# Changes to a minibinder against an Xre family transcriptional regulator

The target was an Xre family transcriptional regulator from Alphaproteobacteria.

Target sequence: MDIRRIFGANLRHYRLAAGLSQEAVAERMGVDRAHVSSMERGSQNVTLITLWHLADALKIQPADLLDTTPKPPVETSRPARRRLSAPVRRRRNT

Starting binder sequence: SSEAWYEYALQIAFEIAYLINKIKDEEIRKKYKNKLNEIFLIKDDEEFLKKLKELREEIKKLLQ

Here is the predicted structure of the unmutated complex.
């Protein structure tokens, strides 16, 4: 179980559900946007203090960021504004 | 070192979250999720880790 990857996926999920950009979360945390991006990608360990501050910034509880259940994608609008472009398919998350 | 200790504690916390998800009764899952969140409020590092280990064993016993 890769806890950094699970944590990063949860962080991205709840950030998008809250309608927040990485920059908005970074501002609430007092860190660079790059730190938020790195955490979402599973590139760094998260301290307990950071976990608590992220939960507060997202208005969730710390245990929500630890949940190992796969989350459904946050609702997105139609793929392309027209055909487009990039199709994809079913799940192009990142 | 303190970094390794915190990584170990977080690994236990992730294991607890995994075990909680195996509990079938929704109200019991909520009870244990609340207990986990309360442990994150503990300021003393040794007590924090002790409570995590105790909670993990309690849930394992429940799931037997």

All structures and changes in binding described here were computed, and none was measured.

## K33->W

The first variant carried K33->W in binder helix 2, and its predicted affinity was about that of the starting design. Lysine had packed against target A63 and formed a salt bridge with target D64. Tryptophan kept the A63 contact and traded the salt bridge for packing on target D67, apparently an even exchange. The starting design was retained.

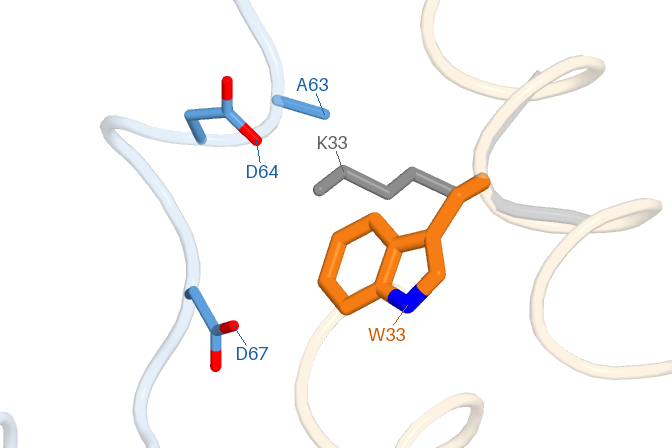
Binder change K33->W, with the old side chain in gray, the new one in orange, and target A63, D64 and D67 in blue. These views use one predicted model apiece and draw its polar contacts as dashes; the discussion ignores those that don't recur across predictions.

## F40->L

With F40->L in helix 2, predicted affinity was much higher. Phenylalanine had rested against target L48, L51, P62 and L66. Leucine left L48, kept the others and reached target A63, while binder Q11 gained contact with target I3. The smaller, more flexible side chain may have let the helix settle better against this hydrophobic patch. This variant became the best design so far.

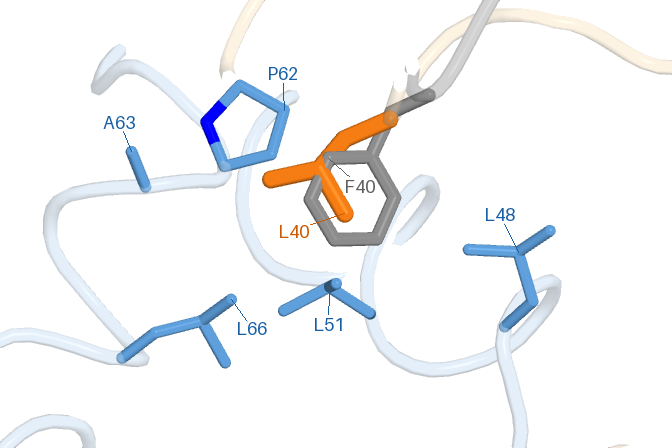
Binder change F40->L among target L48, L51, P62, A63 and L66.

## L10->Q

The helix 1 change L10->Q was far inferior by the score to the best design so far and was dropped. Leucine had only grazed target V46, yet the glutamine variant could not be placed on the target with confidence. So light a contact does not explain the loss, although a polar amide may have been poorly suited to nonpolar surroundings.

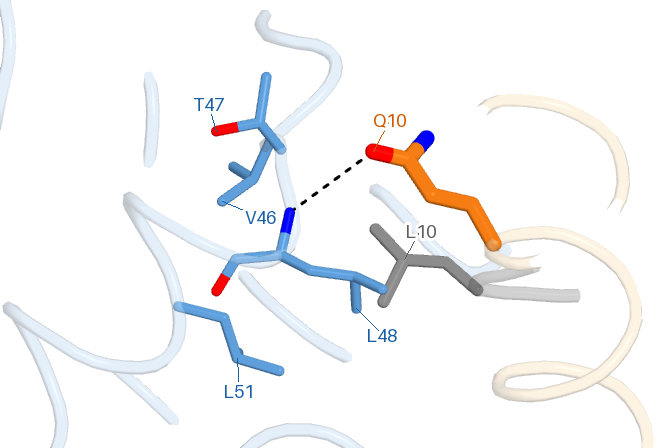
Binder change L10->Q near target V46, T47, L48 and L51.

## L40->R

Predicted affinity was much lower after L40->R, so leucine stayed. Its contacts with target L51, P62, A63 and L66 gave way to a complex with no reliable arrangement. Those nonpolar side chains offer nothing to balance a charge, which probably made arginine costly to bury.

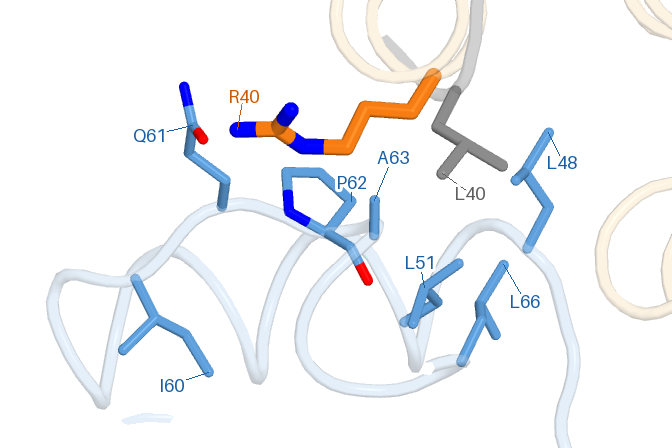
Binder change L40->R, laid onto the earlier design's pose, with target residues including L51, P62, A63 and L66.

## L41->I

L41->I, in helix 2, left predicted affinity essentially unchanged and was not kept. Leucine had packed against target W52, whereas isoleucine only brushed target W52 and P62. Binder Q11 also lost contact with target I3. Neither loss appeared to matter much.

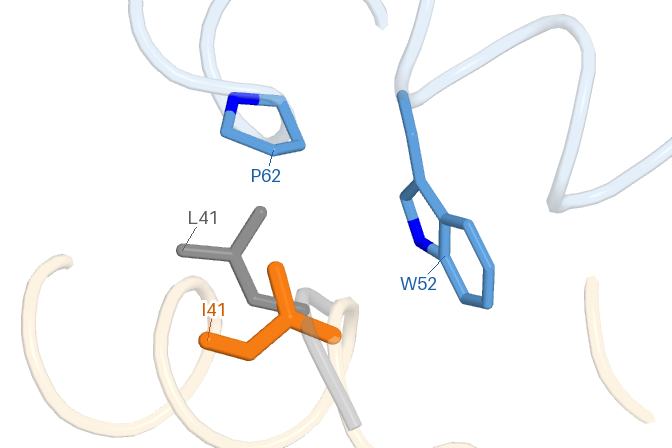
Binder change L41->I beside target W52 and P62.

## Y18->I

The variant with Y18->I in helix 1 was inferior by the score, and tyrosine was retained. Tyrosine had made only glancing contact with target T68. Isoleucine packed against that residue, and binder E7 gained a hydrogen bond to target N45. These added contacts leave the decline unexplained.

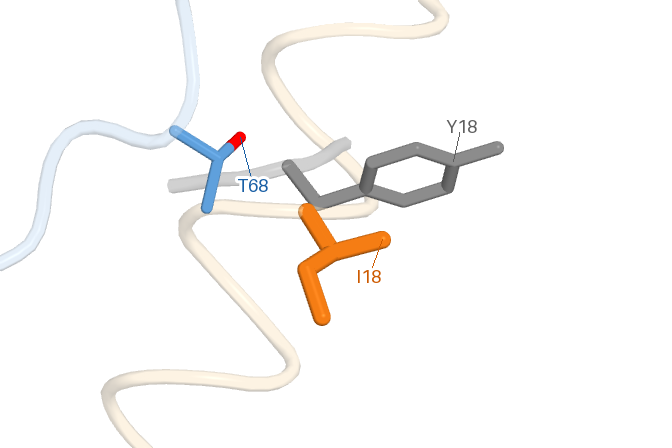
Binder change Y18->I next to target T68.

## N37->Y

N37->Y in helix 2 gave a far lower predicted affinity and was discarded. Asparagine had packed against target Q61 and A63, making hydrogen bonds to Q61 and to the backbone of A63. With tyrosine, no dependable binding geometry emerged. The large ring probably could not fit where the short amide had approached the target backbone.

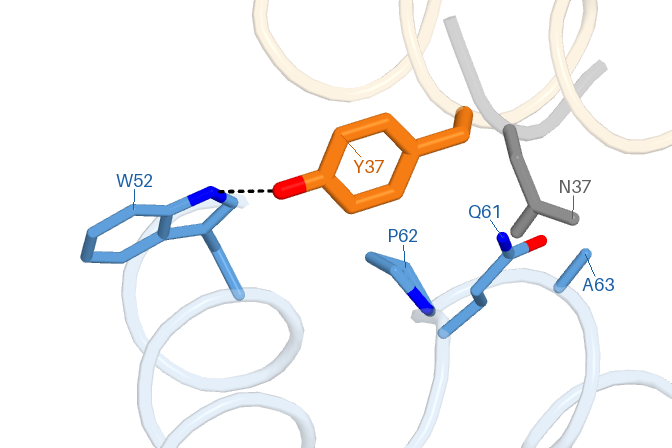
Binder change N37->Y with target W52, Q61, P62 and A63.

## L36->H

By the score, L36->H in helix 2 was level with the best design so far, which stayed in place. Leucine had packed against target A63, while histidine only skimmed target A63 and L66. Contacts of binder Q11 with target I3 and binder L40 with target L51 also disappeared. The position seemed to tolerate a more polar residue despite the looser packing.

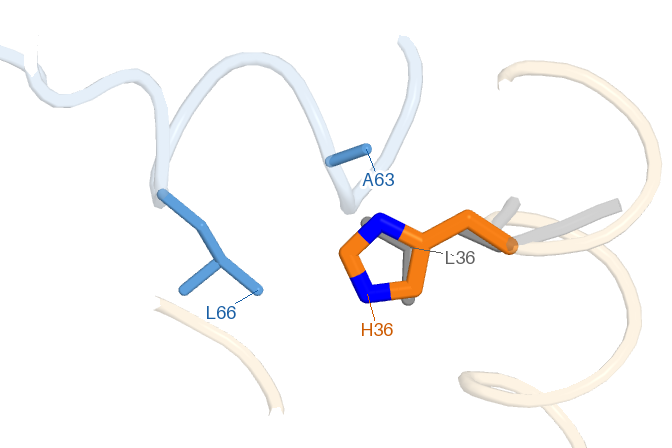
Binder change L36->H near target A63 and L66.

## L40->I

The change L40->I proved far inferior by the score and was set aside. Leucine had lain against target L51, P62, A63 and L66, but the isoleucine variant had no well-defined placement. The two residues share size and hydrophobicity, so shape was the likely cause: isoleucine branches closer to the backbone and fills space differently.

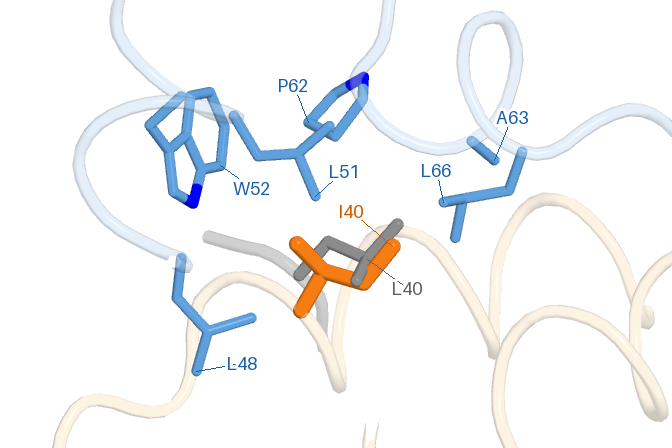
Binder change L40->I among target L48, L51, W52, P62, A63 and L66.

## K33->W in the design carrying L40

When K33->W was made with leucine at binder position 40, predicted affinity was higher, and the change was carried forward. As before, tryptophan gave up the salt bridge to target D64 and packed against target A63 and D67. Binder Q11 lost its contact with target I3, and binder N37 its hydrogen bond to target Q61.

The contacts at position 33 matched those of the earlier, neutral attempt, so they do not explain the difference. F40->L may have seated helix 2 in a way that made the broad indole ring more useful. A change that is neutral in one design can thus be worth testing again in another.

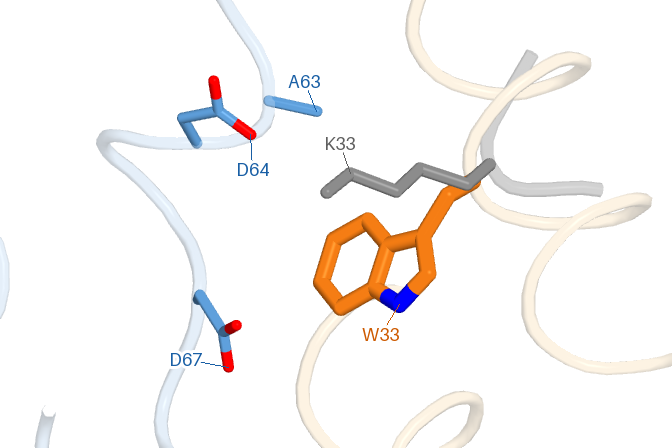
Binder change K33->W alongside target A63, D64 and D67.

## A17->H

A much lower predicted affinity followed A17->H in helix 1, and alanine was kept. Its methyl group had sat against target L66, whereas the histidine variant yielded no trustworthy complex. The helix probably passed too close to the target here to admit a polar ring.

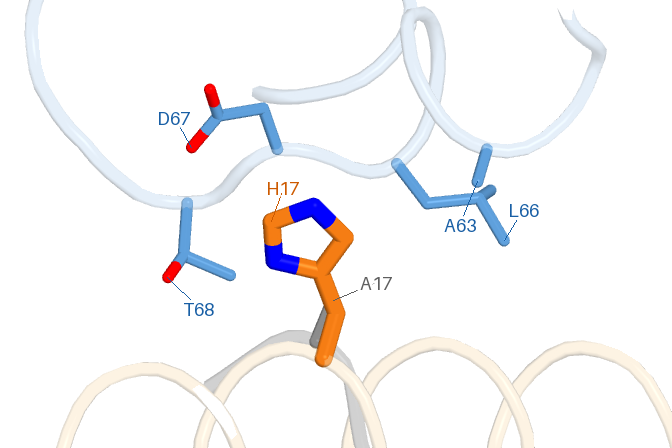
Binder change A17->H with target A63, L66, D67 and T68.

## F48->L

F48->L, in binder helix 3, was far superior by the score and gave the new best design so far. Phenylalanine had contacted target L48, and leucine reached target W52 as well. Helix 1 also gained contacts. Binder Y6 packed against target W52 and formed a backbone-to-backbone hydrogen bond with target L48, and binder L10 packed against that same leucine. Removing the bulky ring may have allowed both helices to close in on this part of the target.

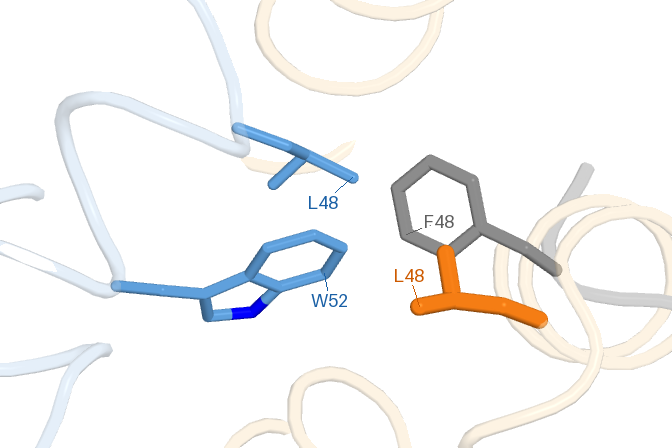
Binder change F48->L facing target L48 and W52.

## L40->F

Restoring the original residue with L40->F made predicted affinity much lower, and the reversal was not adopted. Leucine had packed against target L51, P62 and A63, with a backbone hydrogen bond to target W52. Phenylalanine contacted target L48, L51, P62 and L66 but lacked that bond and the A63 contact, and binder L41 lost its packing on target P62. The preference for leucine therefore held after the other changes, plausibly because the ring kept helix 2 from seating closely.

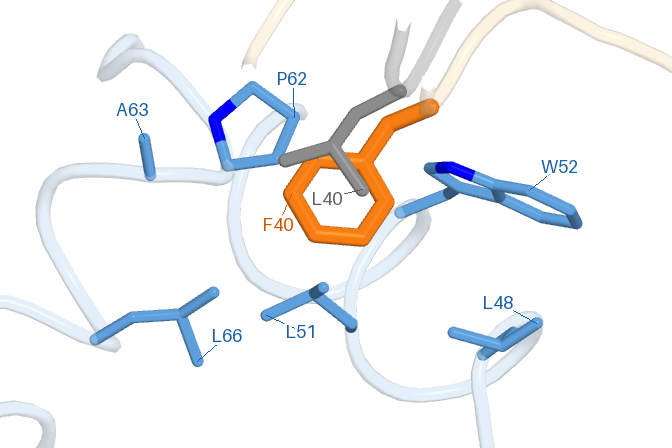
Binder change L40->F among target L48, L51, W52, P62, A63 and L66.

## W33->D

The W33->D variant was inferior by the score, so tryptophan remained. Its packing against target A63 and D67 vanished, and aspartate made no lasting contact in return, although binder N37 recovered its hydrogen bond to target Q61. Lost packing was a likely cause, perhaps together with repulsion from target D64 and D67.

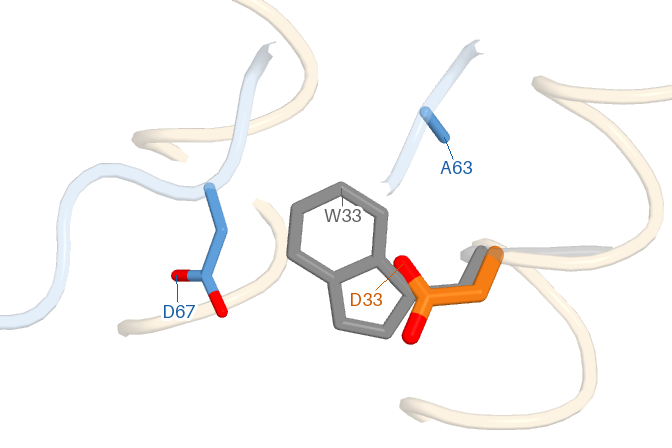
Binder change W33->D beside target A63 and D67.

## L48->K

For L48->K in binder helix 3, predicted affinity was far lower, and the change was rejected. Leucine had packed against target L48 and W52, while lysine scarcely reached target L48. Binder Y6 lost its backbone hydrogen bond to target L48 and its packing on target W52, and binder L10 lost contact with target L51. A charged residue at this hydrophobic site apparently unsettled helix 1 as well.

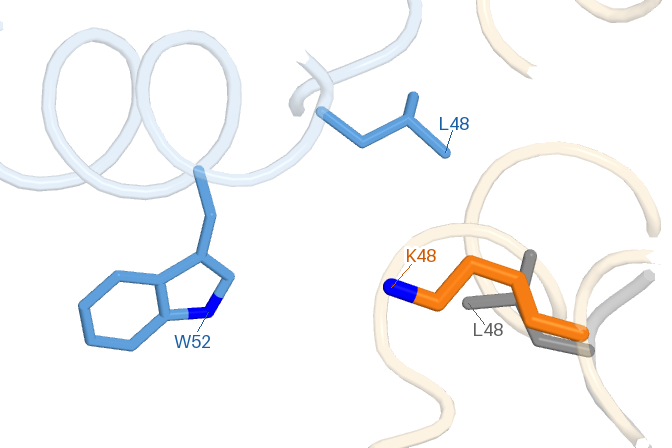
Binder change L48->K opposite target L48 and W52.

## W5->F

W5->F in helix 1 made no appreciable difference to predicted affinity and was not carried forward. Tryptophan had touched target L48 only lightly, and phenylalanine had no persistent target contact. Binder Q11 regained contact with target I3, while binder L41 lost contact with target P62. Position 5 seemed peripheral to the interface.

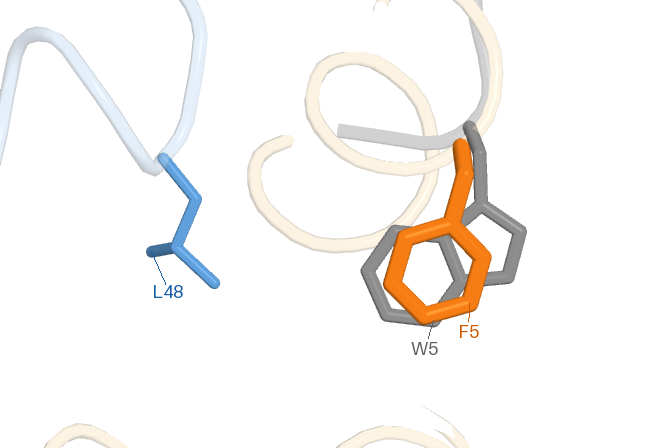
Binder change W5->F near target L48.

## E7->Q

The variant with E7->Q in helix 1 was comparable by the score, and glutamate was left in place. Glutamate had lain at the fringe of target N45, V46 and T47, whereas glutamine packed against T47. Removing the negative charge and adding this contact brought no evident net benefit.

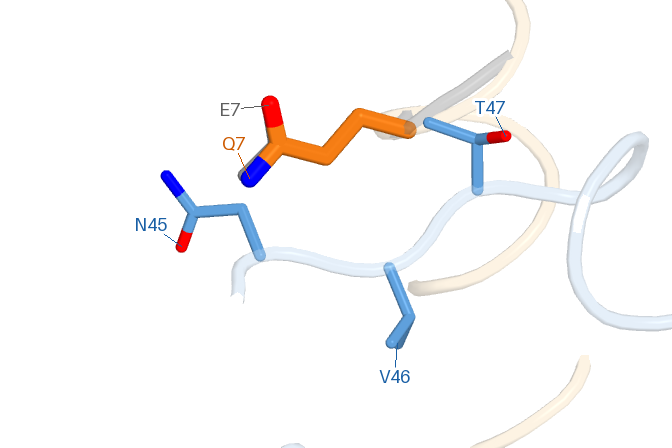
Binder change E7->Q alongside target N45, V46 and T47.

## F14->S

Predicted affinity was lower with F14->S in helix 1, and phenylalanine was retained. Its ring had spanned target I3, I6, F7 and L66, of which serine reached only I3. Binder L10 gained packing on target L66 and binder N37 a hydrogen bond to target Q61, while binder L40 lost contact with target L51. These adjustments apparently could not make up for the hydrophobic surface that the small, polar serine left uncovered.

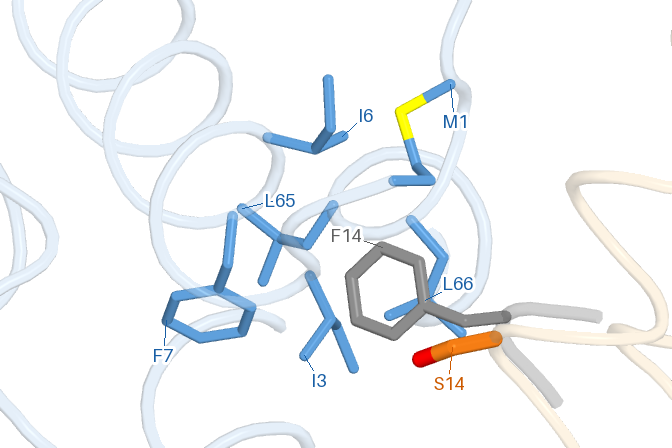
Binder change F14->S with target M1, I3, I6, F7, L65 and L66.

## The design with K33->W + F40->L + F48->L

The best design overall combined K33->W + F40->L + F48->L, and its predicted affinity was much higher than that of the starting binder. Its interface was modelled with confidence.

Final binder sequence: SSEAWYEYALQIAFEIAYLINKIKDEEIRKKYWNKLNEILLIKDDEELLKKLKELREEIKKLLQ

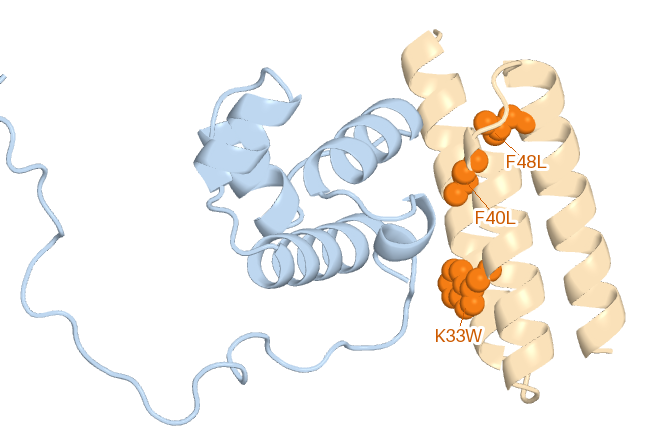
The whole final complex, with the target in pale blue, the binder in pale orange, and the side chains from K33->W + F40->L + F48->L as orange spheres.

## What the predictions favored for this target

The predictions favored a largely hydrophobic binding face with closely fitting side chains. The largest gains came from leucine at binder position 40, against target L51, P62 and A63, and at binder position 48, against target L48 and W52. Phenylalanine was far inferior at both sites, as were arginine and isoleucine at 40 and lysine at 48.

In helix 1, the preferred residues were leucine at 10 against target V46, T47, L48 and L51, a large hydrophobic ring at 14 across target I3, I6, F7 and L66, and a small alanine at 17 against target L66. Tyrosine was preferred to isoleucine at 18. Binder Y6 packed around target L48 and W52, and binder N21 made hydrogen bonds to target D67 and T68, although neither position was varied.

In helix 2, the predictions favored a compact asparagine at 37, hydrogen-bonded to the backbone of target A63. Once binder L40 was present, they also favored tryptophan at 33 over target A63 and D67. Binder positions 5, 7, 36 and 41 each tolerated the one alternative tried. By these predictions, a binder should avoid charged or polar side chains in place of the hydrophobic ones at 10, 14, 40 and 48, bulky rings at 17 and 37, and aspartate at 33.